Designing a minibinder against a GrdX family protein

The target is a GrdX family protein from Aminiphilus.

Target sequence: MTVDVVLITNNARIVGHVSSSRFIEGVAQDVFIAARDLVHQGWRLLTHPLYGNFRPSQQPFRSVLLRKPAISPAPVDMDSLKLLEEALVLHALPRQVPATGSGSGFSSEALEDLAFLDMELMKESLLRDHLWIP

Starting binder: SFVEREIEEFAKKFKSPEIAEMAKDLFRGLVIDALKENKGELKGLSKYRRHHLSPVRKVVEELEKENQ

Computed backbone of the complex, before any changes:
């Protein structure tokens, strides 16, 4: 059943700690687009995509946890879609920061801290689904 | 206080003072949201997991015991 849940993330810090993940090399918008594509395939959100009340400019890293439908084909989960469309509206502004590289506007220490913070916010959910690797 | 100590211990994990302050504000907001959720006062999001930090859950449990 480990194939039933996936973490989509642009945060390289968390990838080595997650048994089922899809790494997105890009900005938060790219994470939300990938998550929306899965929702259209019948997956549903387990976590809120705008956790922490961060403005797009405050946190370059986003992690989203989704569950695969038990039956295929499955109806689109409209609640998940609504949350992702709202997240995409907020992140449609032209100013986006790269998640994993220099040129983000953050110092390297701040990027390390923000990656750590994103990981810590996801840890309890990952433990709940037995995806967390110490 | 216990709450203040847990917030300061969490903040110590951060190297950047600006991010440490942001993390403290996040911690406080998560405590407030968790208390509201336990009372059934959160709008429209009850089916999605709220984000938790392990120390936040501990603080919330302690605060709820003190009010019992």
């Amino acid at each position: 059943m480990t194939v039933d849940v996936v973490l989509i993330t642009n945060n390289a810090r968390i990838v080595g700690h997650v048994s089922s993940s899809r790494f997105i090399e890009g900005v938060a918008q790219d994470v939300f687009i990938a998550a929306r594509d899965l929702v259209h395939q019948g997956w549903r959100l387990l976590t809120h995509p705008l956790y922490g009340n961060f403005r797009p400019s405050q946190q370059p890293f986003r992690s989203v946890l989704l569950r695969k439908p038990a039956i295929s084909p499955a109806p689109v989960d409209m609640d998940s879609l609504k949350l992702l469309e709202e997240a995409l509206v907020l992140h449609a502004l032209p100013r986006q920061v790269p998640a994993t590289g220099s040129g983000s506007g953050f110092s390297s220490e701040a990027l390390e801290d923000l990656a750590f913070l994103d990981m810590e916010l996801m840890k309890e959910s990952l433990l709940r689904d037995h995806l967390w690797i110490p | 206080s216990f709450v203040e100590r847990e917030i300061e211990e969490f903040a110590k994990k951060f190297k950047s003072p600006e991010i440490a302050e942001m993390a403290k504000d996040l911690f406080r907001g998560l405590v407030i949201d968790a208390l509201k959720e336990n009372k059934g006062e959160l709008k429209g999001l009850s089916k999605y997991r709220r984000h938790h930090l392990s120390p936040v859950r501990k603080v919330v449990e302690e605060l709820e015991k003190e009010n019992q």

All structures and binding outcomes here are computer predictions, not measurements.

1. Q: In the starting binder, the first baseline, Met22 rests against target Phe54 and Glu41 makes no lasting contact. What follows from changing Met22 to Lys and Glu41 to Leu?

A: The mutant is predicted to bind better and becomes the baseline. Lys22 still meets Phe54 and adds a hydrogen bond to target Gln58. Leu41 stays out of contact, so that bond may be the reason, though neither mutation is tested alone.

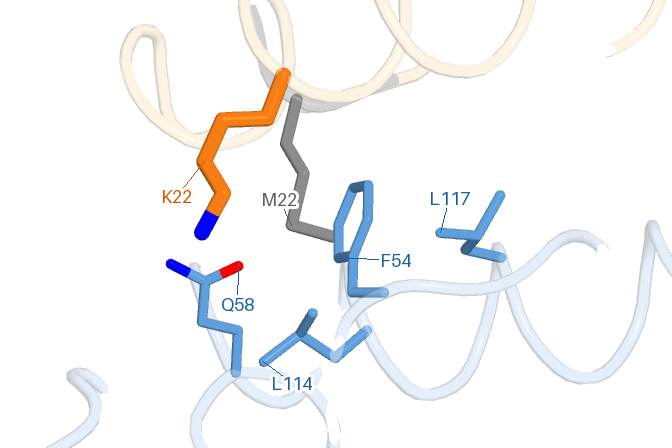
Met22 to Lys near target Phe54 and Gln58, with the old side chain gray, the new one orange and target residues blue. Only one of the repeated predictions is pictured each time, with dashes for its possible hydrogen bonds; some don't hold up in repeat predictions, and the text doesn't count them.

2. Q: Binder Phe14 lies against target Asp113, Phe116 and Leu117; Lys22 bonds to target Gln58, Arg49 pairs with target Asp129, and Ser54 grazes target Glu124. What about Phe14 to Arg, Lys22 to Met, Arg49 to Lys and Ser54 to Tyr?

A: Predicted binding is far weaker, so the baseline stays. The mutant cannot be placed reliably on the target. One suspect is the charge introduced at 14, beside nonpolar side chains.

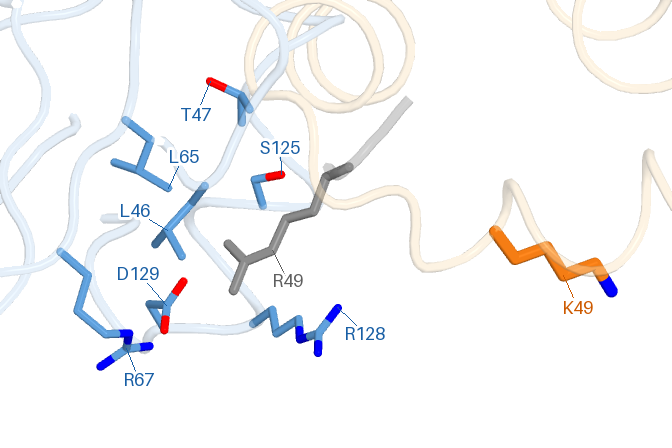
Arg49 to Lys, overlaid on the baseline pose, near target Leu46, Arg128 and Asp129.

3. Q: Leu26, in the binder's second helix, touches target Asn53, Phe54 and Leu117, while binder His52 only skims the target. How do Leu26 to Asp and His52 to Arg fare?

A: The pair ranks far worse and is dropped. The binder shifts, Asp26 meets target Gly52 and Leu121 and bonds to the Asn53 backbone, and Arg52 finds no stable partner. A hydrogen bond probably cannot repay the cost of stripping water from a carboxylate here.

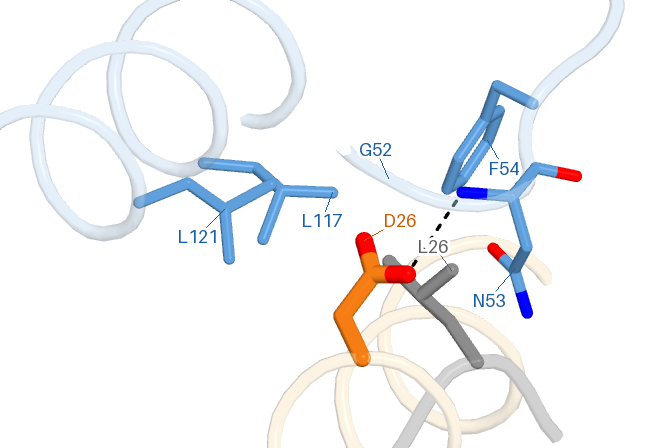
Leu26 to Asp among target Gly52, Asn53, Phe54 and Leu121.

4. Q: Binder Phe10 contacts target Leu117, and binder His51 contacts target Tyr51. What happens with Phe10 to Tyr and His51 to Glu?

A: Computed binding goes down, and neither is kept. Glu51 still meets Tyr51, but Tyr10 only brushes target Phe116, Leu117 and Glu120. Looser packing at 10 or the new charge at 51 could be responsible.

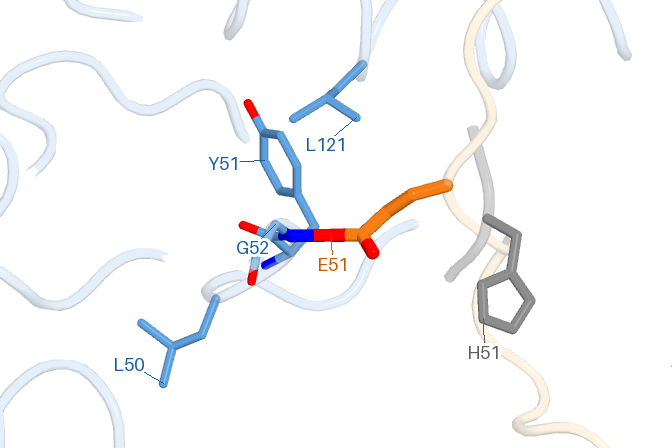
His51 to Glu beside target Tyr51 and Leu121.

5. Q: Binder Lys22 meets target Phe54 and Gln58, Leu30 grazes target Gly52 and Leu121, and His51 leans on target Tyr51. What comes of Lys22 to Met, Leu30 to Asn and His51 to Pro?

A: Predicted binding is improved, and all three carry forward. Pro51 nestles against target Thr47, Tyr51 and Met122, Met22 keeps only Phe54, and Asn30 hardly reaches Leu121. Binder Arg50 now touches target His48, and binder Ser54 gains a backbone hydrogen bond with target Glu120. Proline may both fill this site and stiffen the loop, though its effect is not isolated.

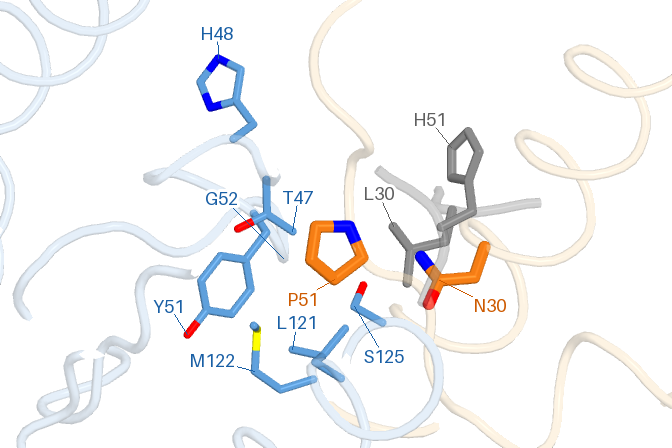
His51 to Pro and Leu30 to Asn near target Thr47, Tyr51, Leu121 and Met122.

6. Q: Binder Phe10 covers target Phe116, Leu117 and Glu120; Lys47 pairs with target Asp77 and Asp79; Arg50 and Pro51 sit as just described. What about Phe10 to Asp, Lys47 to Arg, Arg50 to Lys and Pro51 to Gln?

A: This mutant is predicted to bind far worse and is discarded. Asp10 loses contact and Lys50 nearly does, while Arg47 keeps the salt bridges and Gln51 touches target Thr47, Tyr51 and Leu121. Losing the rings at 10 and 51 plausibly contributes.

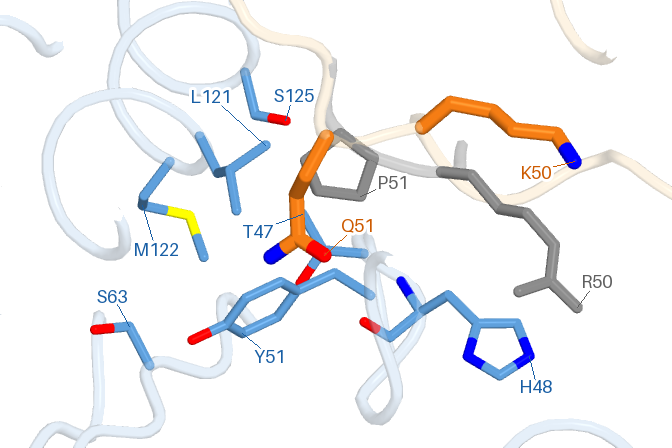
Pro51 to Gln and Arg50 to Lys near target Thr47, His48 and Tyr51.

7. Q: Binder Glu9, Gly29 and Glu62, one in each helix, have no regular target partners. What do Glu9 to Lys, Gly29 to Lys and Glu62 to Arg do?

A: Predicted binding is essentially unchanged, and the baseline stands. Lys29 reaches target Asn53, while binder Leu26 loses target Leu117. Positions 9 and 62 remain off the interface, which probably explains their tolerance of reversed charges.

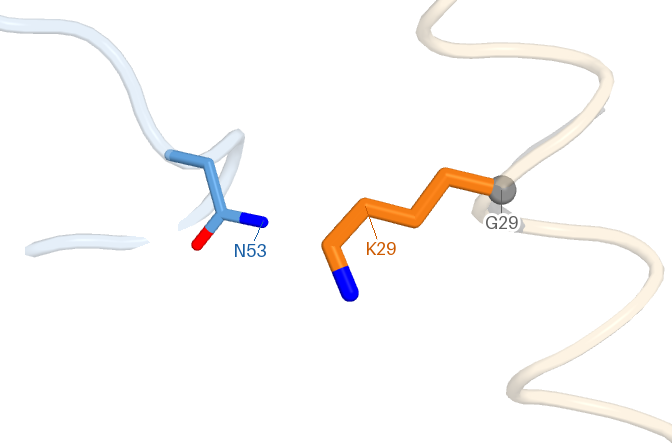
Gly29 to Lys beside target Asn53.

8. Q: Binder Tyr48 touches target Leu45 and Leu83 and bonds to Asp77 and Ser80. Binder Arg49 pairs with target Asp129, Pro51 reaches target Met122, and Val56 has no partner. What follows Tyr48 to His, Arg49 to Leu, Pro51 to His and Val56 to Thr?

A: Computed binding goes down sharply, so none is retained. His48 trades the tyrosine's contacts for a backbone bond to target Arg128, Leu49 lies along target Leu45 through Thr47, His51 misses Met122, and Thr56 stays free. The combined changes probably spoil the loop's fit.

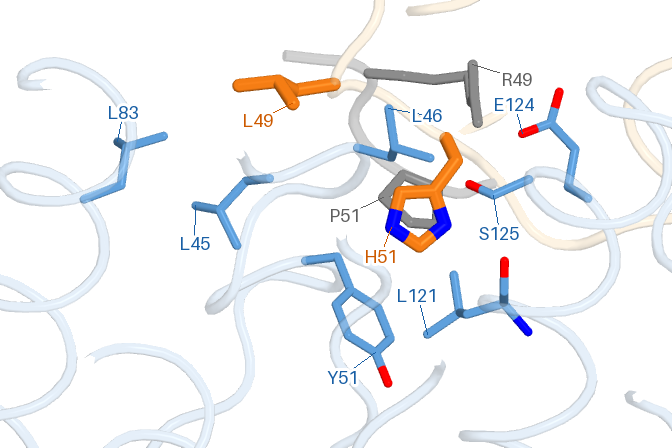
Arg49 to Leu and Pro51 to His near target Leu45, Leu46 and Tyr51.

9. Q: Binder Lys15 forms a salt bridge with target Glu112, and Ser54 bonds to target Glu120 through both backbone and side chain. How do Lys15 to Asn and Ser54 to Lys rank?

A: They rank far worse and are left behind. Asn15 keeps a backbone bond to target Asp113 but lacks the salt bridge, and Lys54 merely grazes target Glu124 and Leu127. Either loss could loosen the hold on this acidic helix.

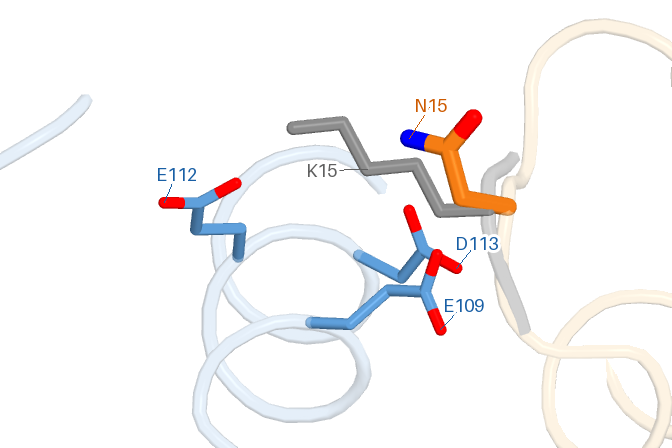
Lys15 to Asn beside target Glu109, Glu112 and Asp113.

10. Q: Binder Arg49 bonds to the backbone of target Leu46 and His48 and pairs with Asp129, close to the target's like-charged Arg128. Binder His52 skims the surface. What about Arg49 to Asp and His52 to Ser?

A: The mutant ranks about the same and is not adopted. Asp49 keeps the backbone bonds, pairs with Arg128 and bonds to target Ser125, while Ser52 stays marginal. With both charges on offer nearby, one salt bridge seems to replace another.

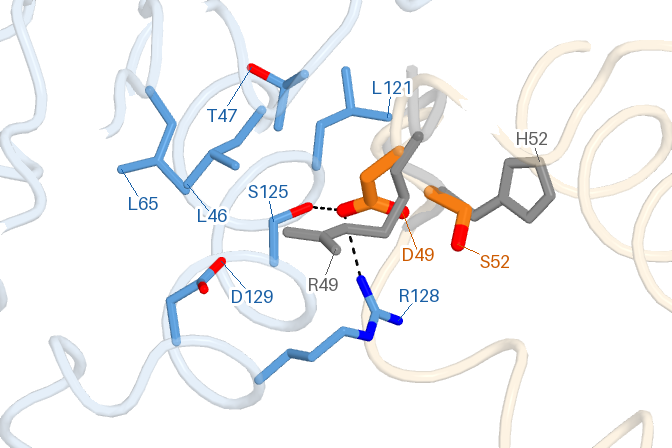
Arg49 to Asp and His52 to Ser near target Ser125, Arg128 and Asp129.

11. Q: Binder Lys47 and Tyr48 engage the target around Asp77, Asp79 and Leu83, and binder Ser54 holds target Glu120. What results from Lys47 to His, Tyr48 to Ser and Ser54 to His?

A: Computed binding holds about level, leaving the baseline in place. His47 loses the salt bridges and Ser48 touches only target Thr47. His54 keeps the backbone bond to Glu120 and bonds to target Glu124. Either the lost contacts matter little or His54 compensates.

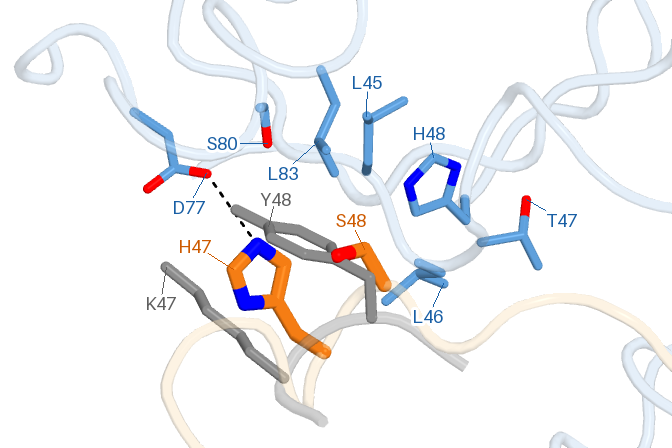
Tyr48 to Ser and Lys47 to His near target Thr47, Asp77 and Leu83.

12. Q: Binder Phe10, Phe14 and Lys15 line the target helix from Glu109 to Glu120, and binder Ile19 fits against its Ala110, Asp113 and Leu114. What about Phe10 to Lys, Phe14 to Tyr, Lys15 to His and Ile19 to Tyr?

A: Predicted binding is greatly reduced, and the mutant is set aside. No dependable arrangement emerges, so contacts cannot explain the result. Added charge and bulk may disrupt a snug nonpolar cluster.

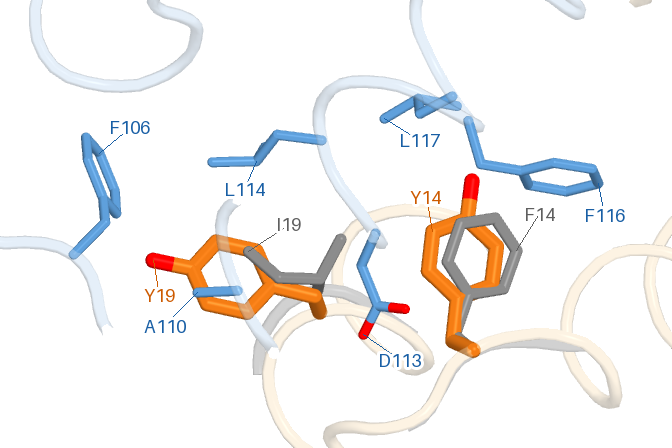
Ile19 to Tyr and Phe14 to Tyr near target Ala110, Leu114, Phe116 and Leu117.

13. Q: Binder Phe14 covers target Phe116 and Leu117, Ser16 makes a backbone bond to target Asp113, Leu45 has no partner, and Lys47 pairs with target aspartates. What follows Phe14 to Glu, Ser16 to Phe, Leu45 to Ser and Lys47 to Arg?

A: The combination ranks far worse and is not kept. Its position on the target is uncertain, but Glu14 would replace aromatic packing with a negative charge beside Asp113, a plausible penalty.

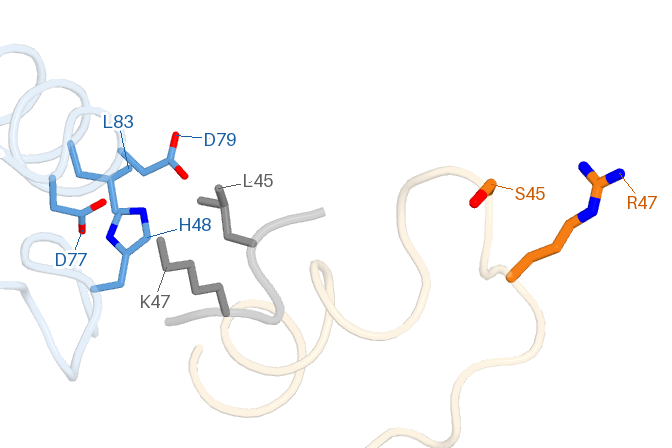
Lys47 to Arg and Leu45 to Ser, overlaid on the baseline pose, near target Asp77 and Asp79.

14. Q: Binder Gly29, Val31 and Ile32 lack lasting contacts, while Tyr48 touches target Leu45, Asp79 and Leu83 and bonds to Asp77 and Ser80. How do Gly29 to Lys, Val31 to Ile, Ile32 to Glu and Tyr48 to Leu fare?

A: Predicted binding is stronger, making this the baseline. Leu48 lies against target Leu45, Leu46, Thr47 and Leu83, Lys29 brushes target Asn53, and the other two stay free. Leucine may suit this largely nonpolar patch better, even without the hydrogen bonds, but the helix mutations could also contribute.

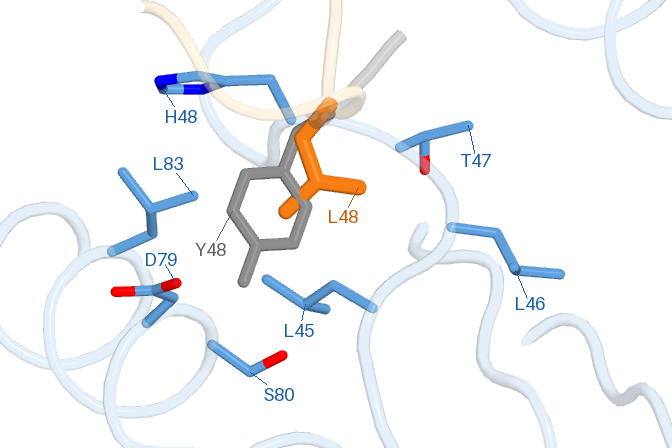
Tyr48 to Leu among target Leu45, Leu46, Thr47 and Leu83.

15. Q: Binder Lys13 touches target Phe116; Leu26 meets target Gly52, Phe54 and Leu121; Pro51 meets target Thr47, Tyr51 and Met122. What about Lys13 to Leu, Leu26 to Lys and Pro51 to Ala?

A: Computed binding goes down steeply, and the baseline remains. Leu13 retains Phe116, Lys26 keeps Phe54 and bonds to the target backbone, and Ala51 loses contact as its loop neighbors let go of target His48. Charge at 26 and the missing proline are both likely costs.

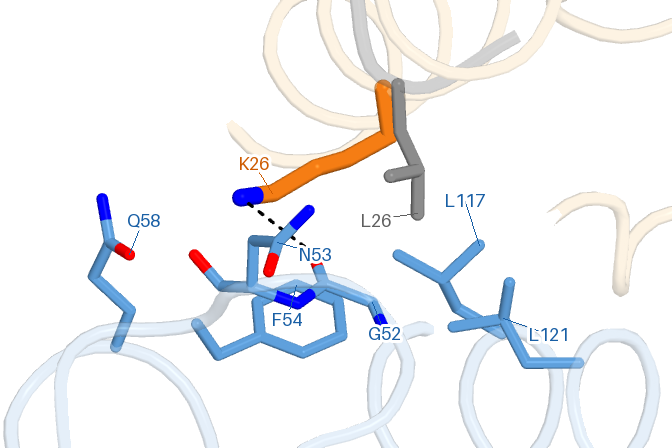
Leu26 to Lys near target Gly52, Asn53 and Phe54.

16. Q: Binder Phe14 rests on target Asp113, Phe116 and Leu117, and binder Arg50 on target His48, Leu50 and Tyr51. What do Phe14 to His and Arg50 to His bring?

A: The mutant is predicted to bind far worse and is dropped. It has no trustworthy modelled placement. Histidine may be too small and polar at 14, although the change at 50 could matter too.

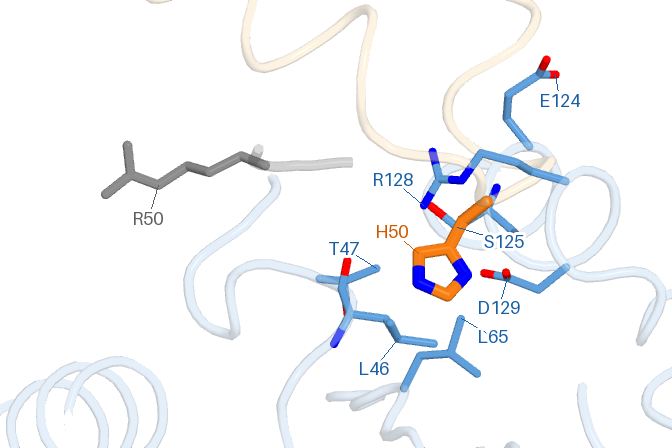
Arg50 to His, overlaid on the baseline pose, with target Leu46, Thr47, Ser125 and Arg128.

17. Q: Binder Leu48 sits by target Leu45, Leu46, Thr47 and Leu83, and binder Pro51 by target Thr47, Tyr51 and Met122. What follows Leu48 to Met and Pro51 to Lys?

A: Predicted binding is reduced, so neither carries forward. Met48 additionally reaches target Asp79 and Ser80. Lys51 bonds to the backbone of target Ser63 but leaves Tyr51, and binder Arg50 loses target His48. Longer reach may not make up for a less well-shaped loop.

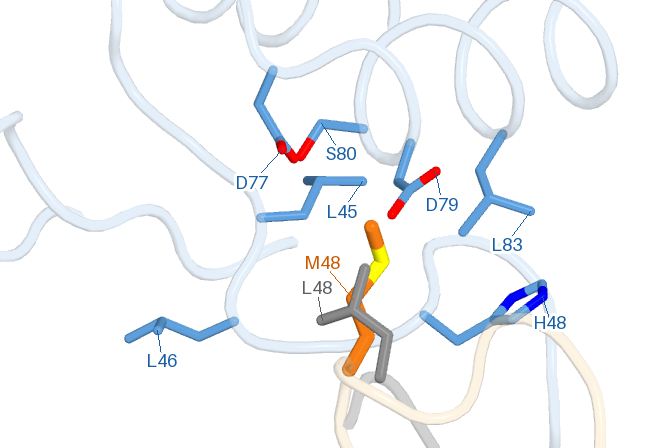
Leu48 to Met near target Leu45, Asp79, Ser80 and Leu83.

The best design is mutant 14, which is predicted to bind far better than the start. It carries Gly29 to Lys, Leu30 to Asn, Val31 to Ile, Ile32 to Glu, Glu41 to Leu, Tyr48 to Leu and His51 to Pro.

Final binder: SFVEREIEEFAKKFKSPEIAEMAKDLFRKNIEDALKENKGLLKGLSKLRRPHLSPVRKVVEELEKENQ

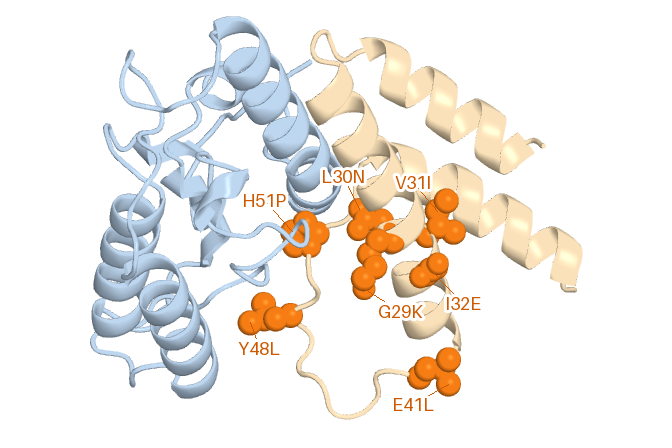
The final complex, with the target pale blue, the binder pale orange and side chains that differ from the start as orange spheres.

The predictions favor nonpolar binder side chains over target Phe54, Leu114, Phe116, Leu117 and Leu121, supplied by binder Phe10, Phe14, Ile19, Met22 and Leu26. In the binder's long loop, they favor Leu48 against the target's leucine patch and Pro51 against target Thr47, Tyr51 and Met122. Polar links complete the interface: binder Lys15 and Ser16 to target Glu112 and Asp113, the binder backbone at 49 and 54 to target His48 and Glu120, and binder Arg57 to target Glu124.

Binder positions 9, 49 and 62 appear to accept either charge, and the salt bridges at 47 seem dispensable. The predictions argue against charge at 10, 14 or 26 and against replacing Phe14 or Pro51. Since every mutant combines several mutations, these preferences for single positions remain inferences.